# Designing a nanobody against a helix-turn-helix domain protein

The target is a helix-turn-helix domain protein from Flavobacteriaceae.

Target sequence: MKSEIQLSVINIIRELRNDNDLSQAGFADIIGVSYGMIGNIESTKFSHKYTIEQLQKATQFFSFPFERLFMSELEASKNKREVIDLLIERIKIYDR

Starting nanobody, numbered sequentially along the chain: EVQLVESGGGLVQAGGSLRLSCVASGITLKNDVLAWYRQPPGNERDWVATINILGEYYADSVKGRFTVSRDNAKNTLYLQMNSLEPEDTATYYCWDMSHKIWGQGTLVTVSS

Folding the sequences together gives this model.
Amino acid sequence: MKSEIQLSVINIIRELRNDNDLSQAGFADIIGVSYGMIGNIESTKFSHKYTIEQLQKATQFFSFPFERLFMSELEASKNKREVIDLLIERIKIYDR
Amino acid sequence: EVQLVESGGGLVQAGGSLRLSCVASGITLKNDVLAWYRQPPGNERDWVATINILGEYYADSVKGRFTVSRDNAKNTLYLQMNSLEPEDTATYYCWDMSHKIWGQGTLVTVSS
């Protein structure tokens, strides 16, 4: 099933979607996936997750900092090298 | 005293066109994530189109017929609606995601 980091990322995207009154179908159109895929990704019953490309599209749409999917605001405010190193590590865990 | 005010709605025959405007006061729309939604009679509010600094996004049901744009000098968001169909009948709302503010809505009625 989904890992804790995958669930955390999915919950952030779902909150952004809900804050903007977007249906799962509307959001599927934005990131270019089938209409049922958002439901599968958001469900705890399945192992579906966003690809990194899909996360990039979502964060661009919402004007949300990509690194904030994987770290707190405090962590994201550190120098660029520290942020990049942390991001790489957490993306590896996310993609497992 | 922050407001978004839509205008330009009305009655139009199928195949016709309308241009909706959403004028902001108390905030500046420049660089905001801005969207149009619509609520058909007796139904839920549905997403129509979004504009941000990276581009424009459209629901499949309106692609090729509707165009979202903004005029920063007039602090105004637009929705150009062409080839209107009866199923486009709805109250149209503008949404500023950056400031989390809805407009009051403007009614569009498309007759066959």

The structures and binding effects here are all model predictions, so experiments might show something different.

## CDR1 and CDR2

The binder's A59, in CDR2, only grazes the target's D29. Does A59N compromise predicted binding? Yes, it does. The mutant cannot be placed on the target with confidence, so it offers no contacts to interpret, though a larger, polar side chain may fit poorly here. The starting design remains the incumbent, the best design so far.

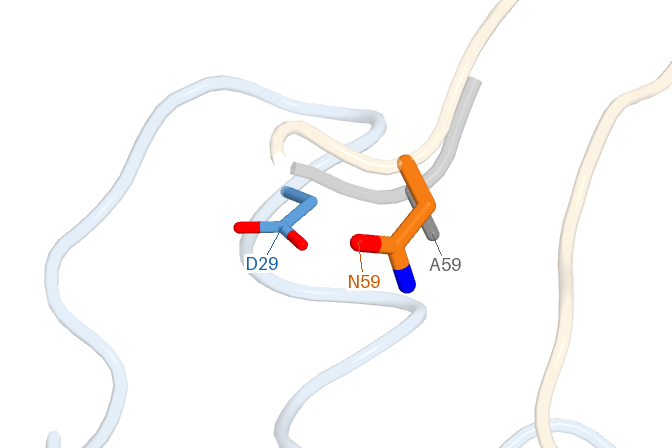
A59N is shown near the target's D29, with the old side chain in gray, the new one in orange and target residues in blue. Here and below, any dashes link polar atoms that lie close in one sampled model; the discussion ignores those that don't recur across predictions.

In CDR1, V33 brushes the target's F61, F62 and S63, while in CDR2, L54 rests on its Q60 and Y57 on its F61. Which way does predicted binding move with V33T+L54V+Y57W? Upward, and this mutant becomes the incumbent. T33 hydrogen-bonds to the target's S63, V54 keeps the Q60 contact, and W57 spans both Q60 and F61. The binder's N52 also gains a hydrogen bond to S63, and its Y37 meets the target's L22. The added hydroxyl and broader ring plausibly help, but this mutant cannot separate the three substitutions.

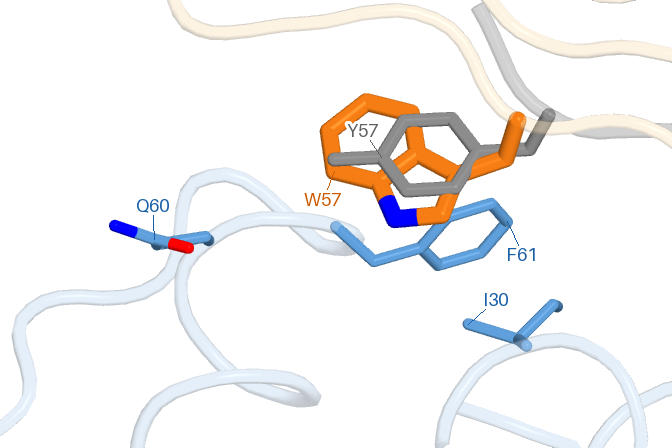
Y57W is shown with the target's I30, Q60 and F61.

N52, in CDR2, now hydrogen-bonds to the target's S63 and to the backbone of its Q60 and F61. How does N52W alter the modelled interaction? It is greatly diminished, and no reliable binding pose emerges. Tryptophan probably cannot fit where a small amide approaches the target's main chain so closely.

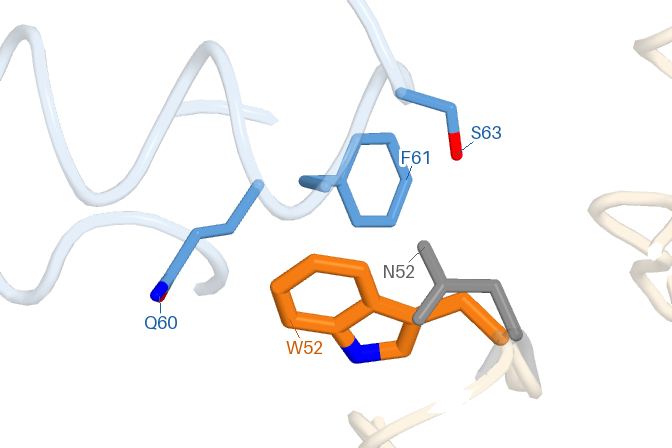
N52W, laid onto the earlier design's pose, is shown with the target's Q60, F61 and S63.

The binder's W57 lies against the target's Q60 and F61. Would W57F disrupt predicted binding? Yes, severely, and the mutant's placement is uncertain. The starting design had a pose with tyrosine here, so ring size may be only part of the explanation: phenylalanine also lacks the polar group that tyrosine and tryptophan each carry.

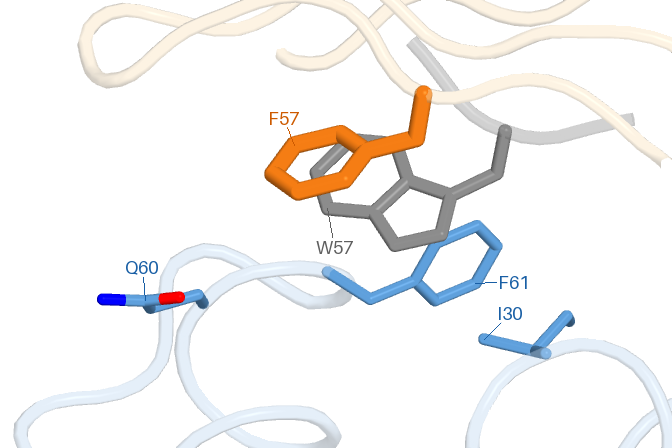
W57F is shown with the target's I30, Q60 and F61.

## The CDR3 loop and the contacts around the target's Q60

H99, in CDR3, has no lasting contact with the target. Does H99R compromise predicted binding? It doesn't; it strengthens it, and R99 is carried forward. The arginine makes no lasting contact either. Elsewhere, the binder's W57 gains the target's I30, while its Y37, N52 and W102 lose their contacts with the target's L22, S63 and D21, respectively. These shifts do not clearly explain the gain.

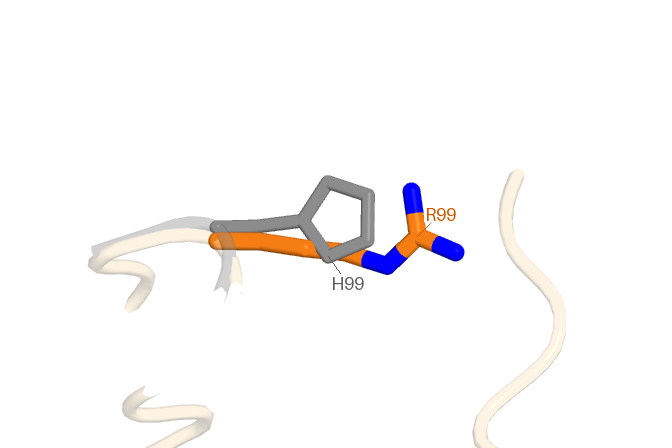
H99R is shown with no target residue close enough to be drawn.

The binder's T33 hydrogen-bonds to the target's S63, N52 bonds to the backbone of its Q60, and A59 skims its D29. In which direction does T33S+N52S+A59S shift computed binding? Downward, so the incumbent stays. S33 preserves its hydrogen bond, but S52 only grazes Q60 and S59 has no persistent partner. The lost backbone bond is a reasonable suspect, although any of the three substitutions could contribute.

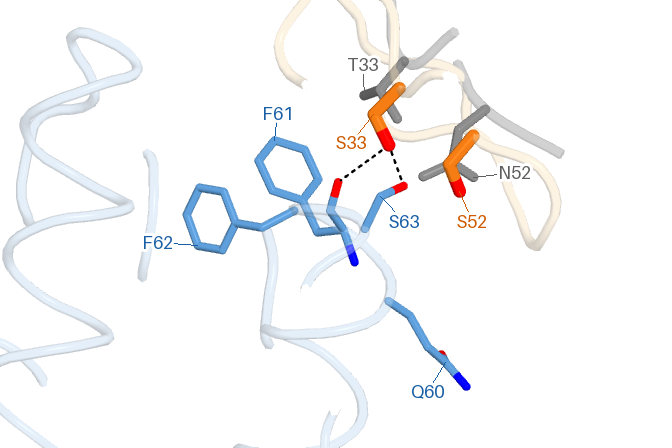
T33S and N52S are shown with the target's Q60, F61, F62 and S63.

V54 sits against the target's Q60. How does V54L, a return to the starting residue, alter the predicted interaction? It is diminished. Leucine still touches Q60, so the contacts leave the loss unexplained. The comparison does isolate one of the earlier three substitutions, and shows valine is favored over leucine in this background.

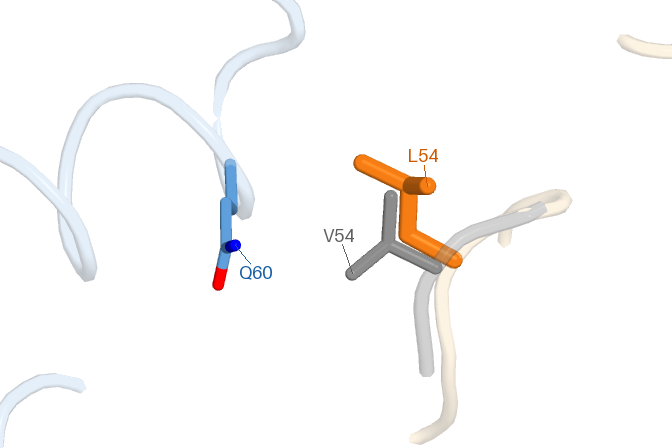
V54L is shown beside the target's Q60.

W95, at the base of CDR3, hydrogen-bonds to the target's N20. Would W95F disrupt modelled binding? No, it enhances it, and this mutant is the new incumbent. Phenylalanine has no hydrogen-bond donor in its ring and only brushes N20. Meanwhile, the binder's K100 settles against the target's D19, and M97 loses the target's F62. A smaller ring may let CDR3 sit more comfortably, which would outweigh the lost bond.

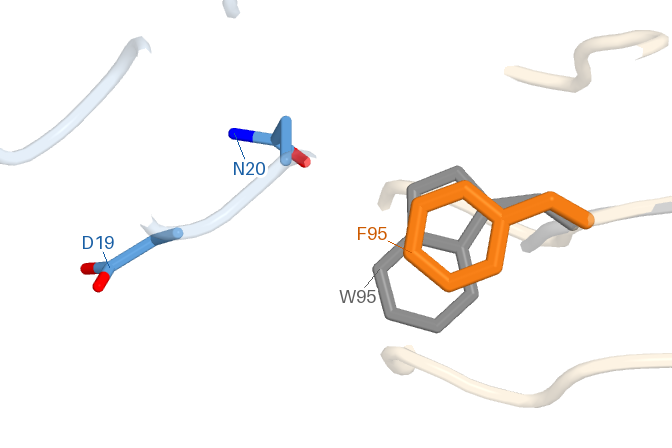
W95F is shown with the target's D19 and N20.

With F95 in place, the binder's V54 still rests on the target's Q60. Does V54L compromise predicted binding in this setting? Yes, by a large margin. L54 keeps the Q60 contact and the binder's W102 regains the target's D21, so no missing contact accounts for the drop. Compact valine may simply suit the shape of this loop better.

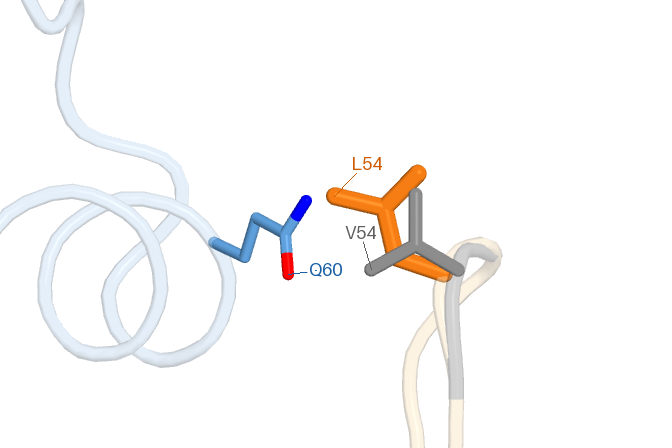
V54L is shown with the target's Q60.

The binder's F95 makes only a glancing contact with the target's N20. Which way does expected binding go with F95L? It deteriorates. Leucine has no regular contact with the target, and the binder's K100 no longer lies against the target's D19. Since phenylalanine outperforms both tryptophan and leucine, a flat ring of moderate size may best support this end of CDR3.

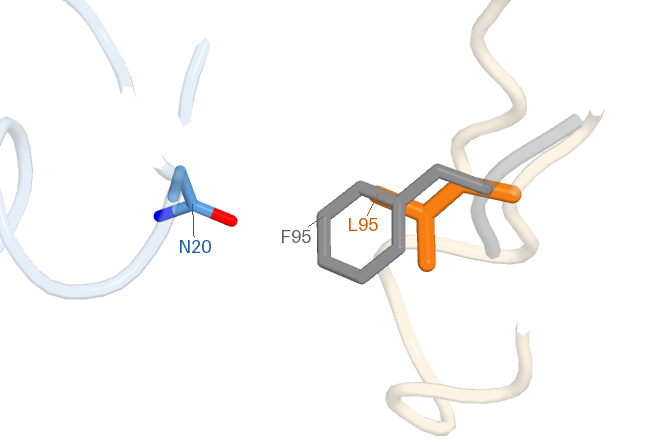
F95L is shown near the target's N20.

## Contacts with the target's D19 and Q60

The binder's N52 holds a hydrogen bond to the backbone of the target's Q60. How does N52Q alter the computed interaction? It is sharply diminished, with no dependable pose. Glutamine offers the same amide, one methylene farther out. Hydrogen bonds are sensitive to distance and angle, so that extra length probably misplaces the group.

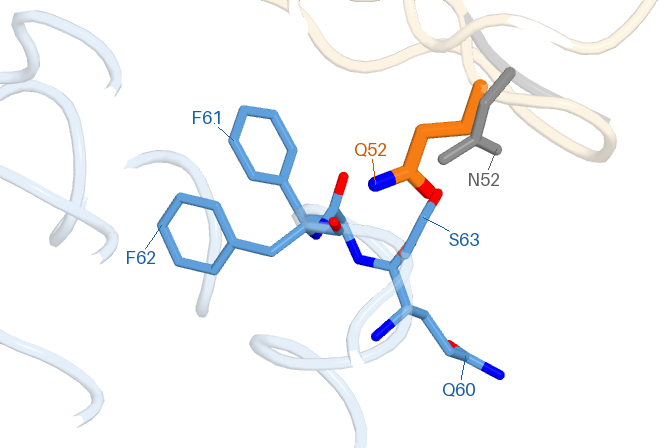
N52Q, laid onto the earlier design's pose, is shown with the target's Q60, F61, F62 and S63.

The binder's V54 touches the target's Q60, and in CDR3, M97 lies against its N20 and F61 and K100 against its D19. Would V54Y+M97L+K100R disrupt predicted binding? Yes, badly. Y54 still meets Q60, and L97 keeps N20 but loses F61. R100 keeps D19 and adds a hydrogen bond to its backbone, which does not rescue the mutant. Extra bulk at 54 or shorter reach at 97 could be responsible, but no single substitution can be blamed.

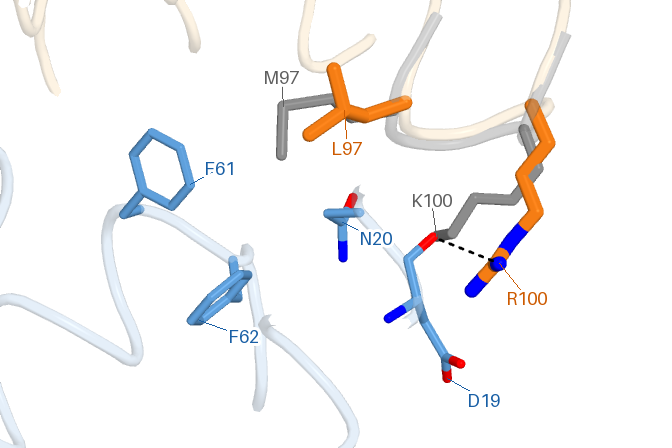
K100R and M97L are shown with the target's D19, N20, F61 and F62.

K100 rests on the target's D19, with which it formed a salt bridge in the starting design. Does K100T compromise modelled binding? Yes, heavily. Threonine has no sustained contact with the target. Short and neutral, it probably lacks both the reach and the positive charge that suit lysine to an aspartate.

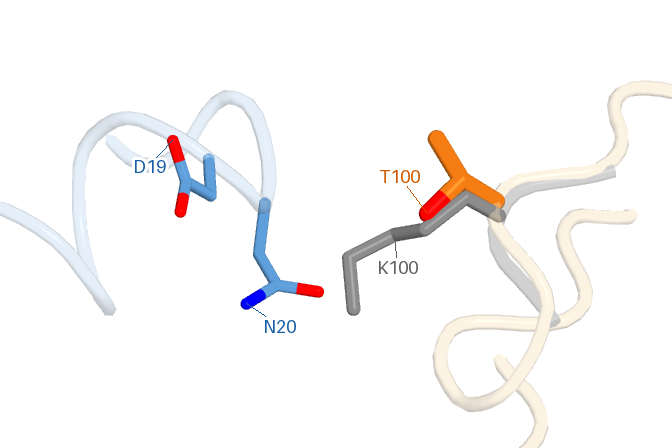
K100T is shown with the target's D19 and N20.

Back in CDR2, N52 uses its side-chain amide to meet the backbone of the target's Q60. In which direction does N52F move predicted binding? Steeply downward, and the model finds no convincing placement. A phenyl ring cannot replace the hydrogen bond and, like tryptophan, is likely too large for the space.

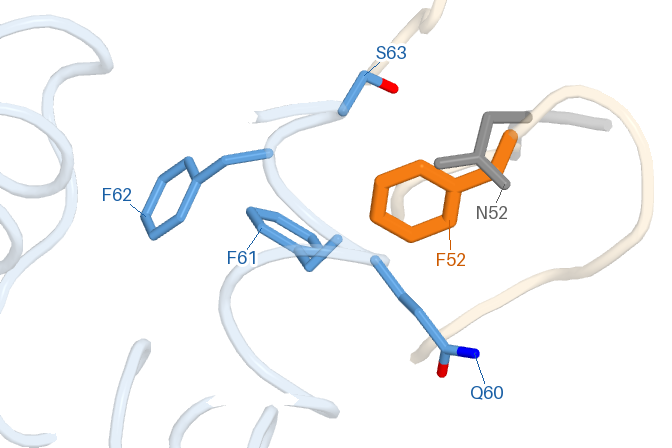
N52F, laid onto the earlier design's pose, is shown with the target's Q60, F61, F62 and S63.

The incumbent's K100 lies along the target's acidic D19. How does K100N alter the expected interaction? It is much diminished. Asparagine can form hydrogen bonds, yet it finds no stable partner on the target. As with threonine, polarity alone seems a poor replacement for a long, positively charged side chain.

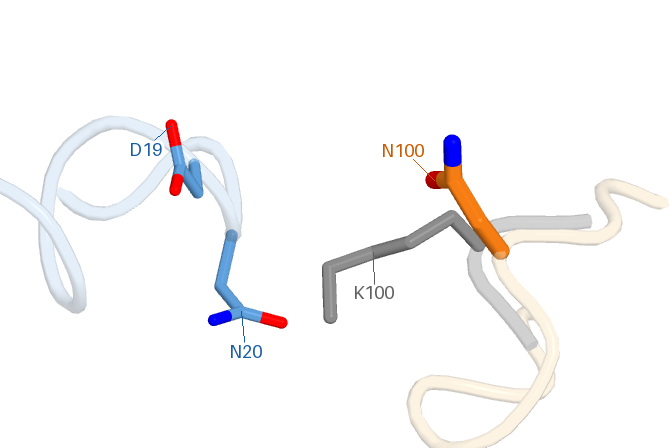
K100N is shown with the target's D19 and N20.

## CDR2 around the target's Q60 and F61

The binder's N52 is still bonded to the backbone of the target's Q60. Would N52S, on its own, disrupt predicted binding? Yes, though less than the larger replacements do. Serine loses steady touch with the target, and the binder's T33, W47 and W57 lose their contacts with the target's S63, F61 and Q60, respectively. Serine apparently fits but falls short of the backbone, and the wider losses suggest that asparagine steadies its neighbors too.

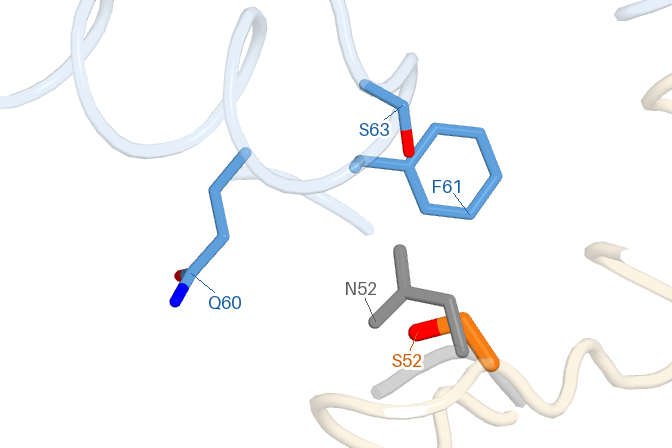
N52S is shown with the target's Q60, F61 and S63.

The binder's V54 leans on the target's Q60. Does V54I compromise computed binding? Yes, it weakens it. Isoleucine keeps that contact and the binder's W102 picks up the target's D21, so again the contacts give no explanation. Isoleucine shares valine's branching near the backbone but, like leucine, has one more carbon, which points to size as the likely problem.

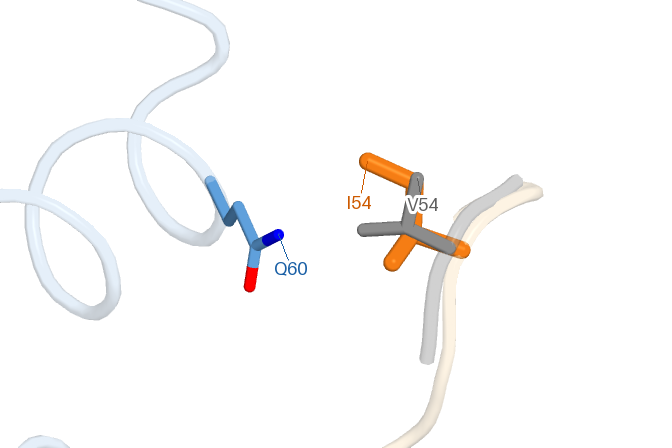
V54I is shown beside the target's Q60.

The binder's W57 covers the target's I30, Q60 and F61. Which way does predicted binding move with W57I? Far downward, leaving no trustworthy pose. Isoleucine is hydrophobic, but it has neither tryptophan's broad face nor its ring NH. Together with the phenylalanine mutant, this suggests that hydrophobicity alone is not enough here.

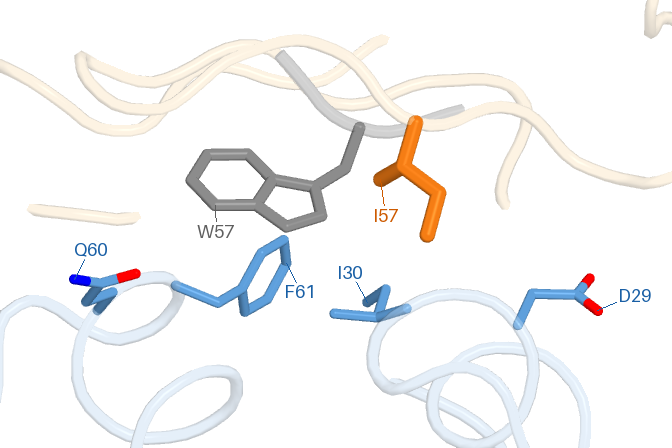
W57I is shown with the target's D29, I30, Q60 and F61.

T50, in CDR2, sits against the target's F61. How does T50V alter the modelled interaction? It is greatly diminished, and the incumbent stands. Valine still touches F61, and the binder's W47 and N52 gain hydrogen bonds to the target's G26 backbone and S63, respectively. However, W57 loses the target's I30, and the binder's D60 loses its backbone hydrogen bond to the target's D29. Threonine and valine have nearly the same shape, so the hydroxyl may help to set how the binder sits.

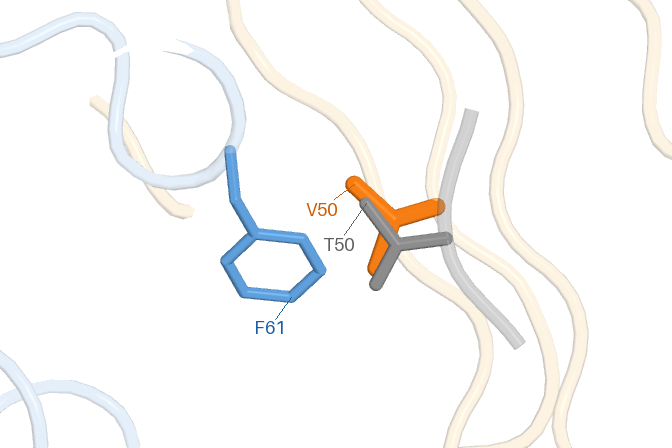
T50V is shown beside the target's F61.

## The whole interface

The best design overall carries V33T+L54V+Y57W+W95F+H99R. It is predicted to bind far better than the starting nanobody, and its interface is modelled with confidence.

Final sequence: EVQLVESGGGLVQAGGSLRLSCVASGITLKNDTLAWYRQPPGNERDWVATINIVGEWYADSVKGRFTVSRDNAKNTLYLQMNSLEPEDTATYYCFDMSRKIWGQGTLVTVSS

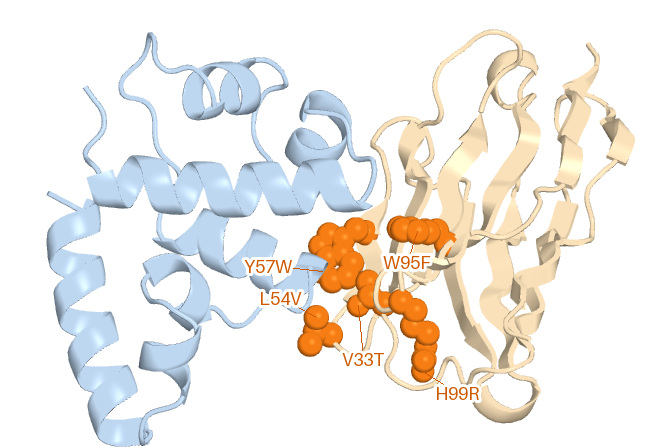
The final complex is shown with the target in pale blue, the binder in pale orange and the side chains that differ from the start as orange spheres.

What does this target want from a binder? The predictions favor close coverage of its F61 by the binder's W47, T50, W57 and M97, with both tryptophans also reaching its I30. Position 57 does best with a broad tryptophan ring, and position 50 with threonine's hydroxyl. Beside the target's Q60, they favor asparagine at 52, just long enough to bond to the backbone, and a compact valine at 54. T33 adds a hydrogen bond to the target's S63, though its benefit is never isolated.

Around the target's D19 to D21, the predictions favor a long, positive lysine at 100 and a medium-sized aromatic ring at 95. Arginine is preferred to histidine at 99, for reasons the contacts do not reveal. The framework also takes part, though it is never varied: the binder's Y37 hydrogen-bonds to the backbone of the target's N20, R45 forms a salt bridge with its D21, and D60 makes a backbone hydrogen bond to its D29 despite their like charges.

The predictions argue against longer or shorter side chains at 52, extra bulk at 54, phenylalanine or isoleucine at 57, asparagine at 59, leucine at 95 and short, neutral residues at 100. They also advise caution with conservative substitutions, since N52Q and T50V change very little chemically and both cost a great deal of predicted binding.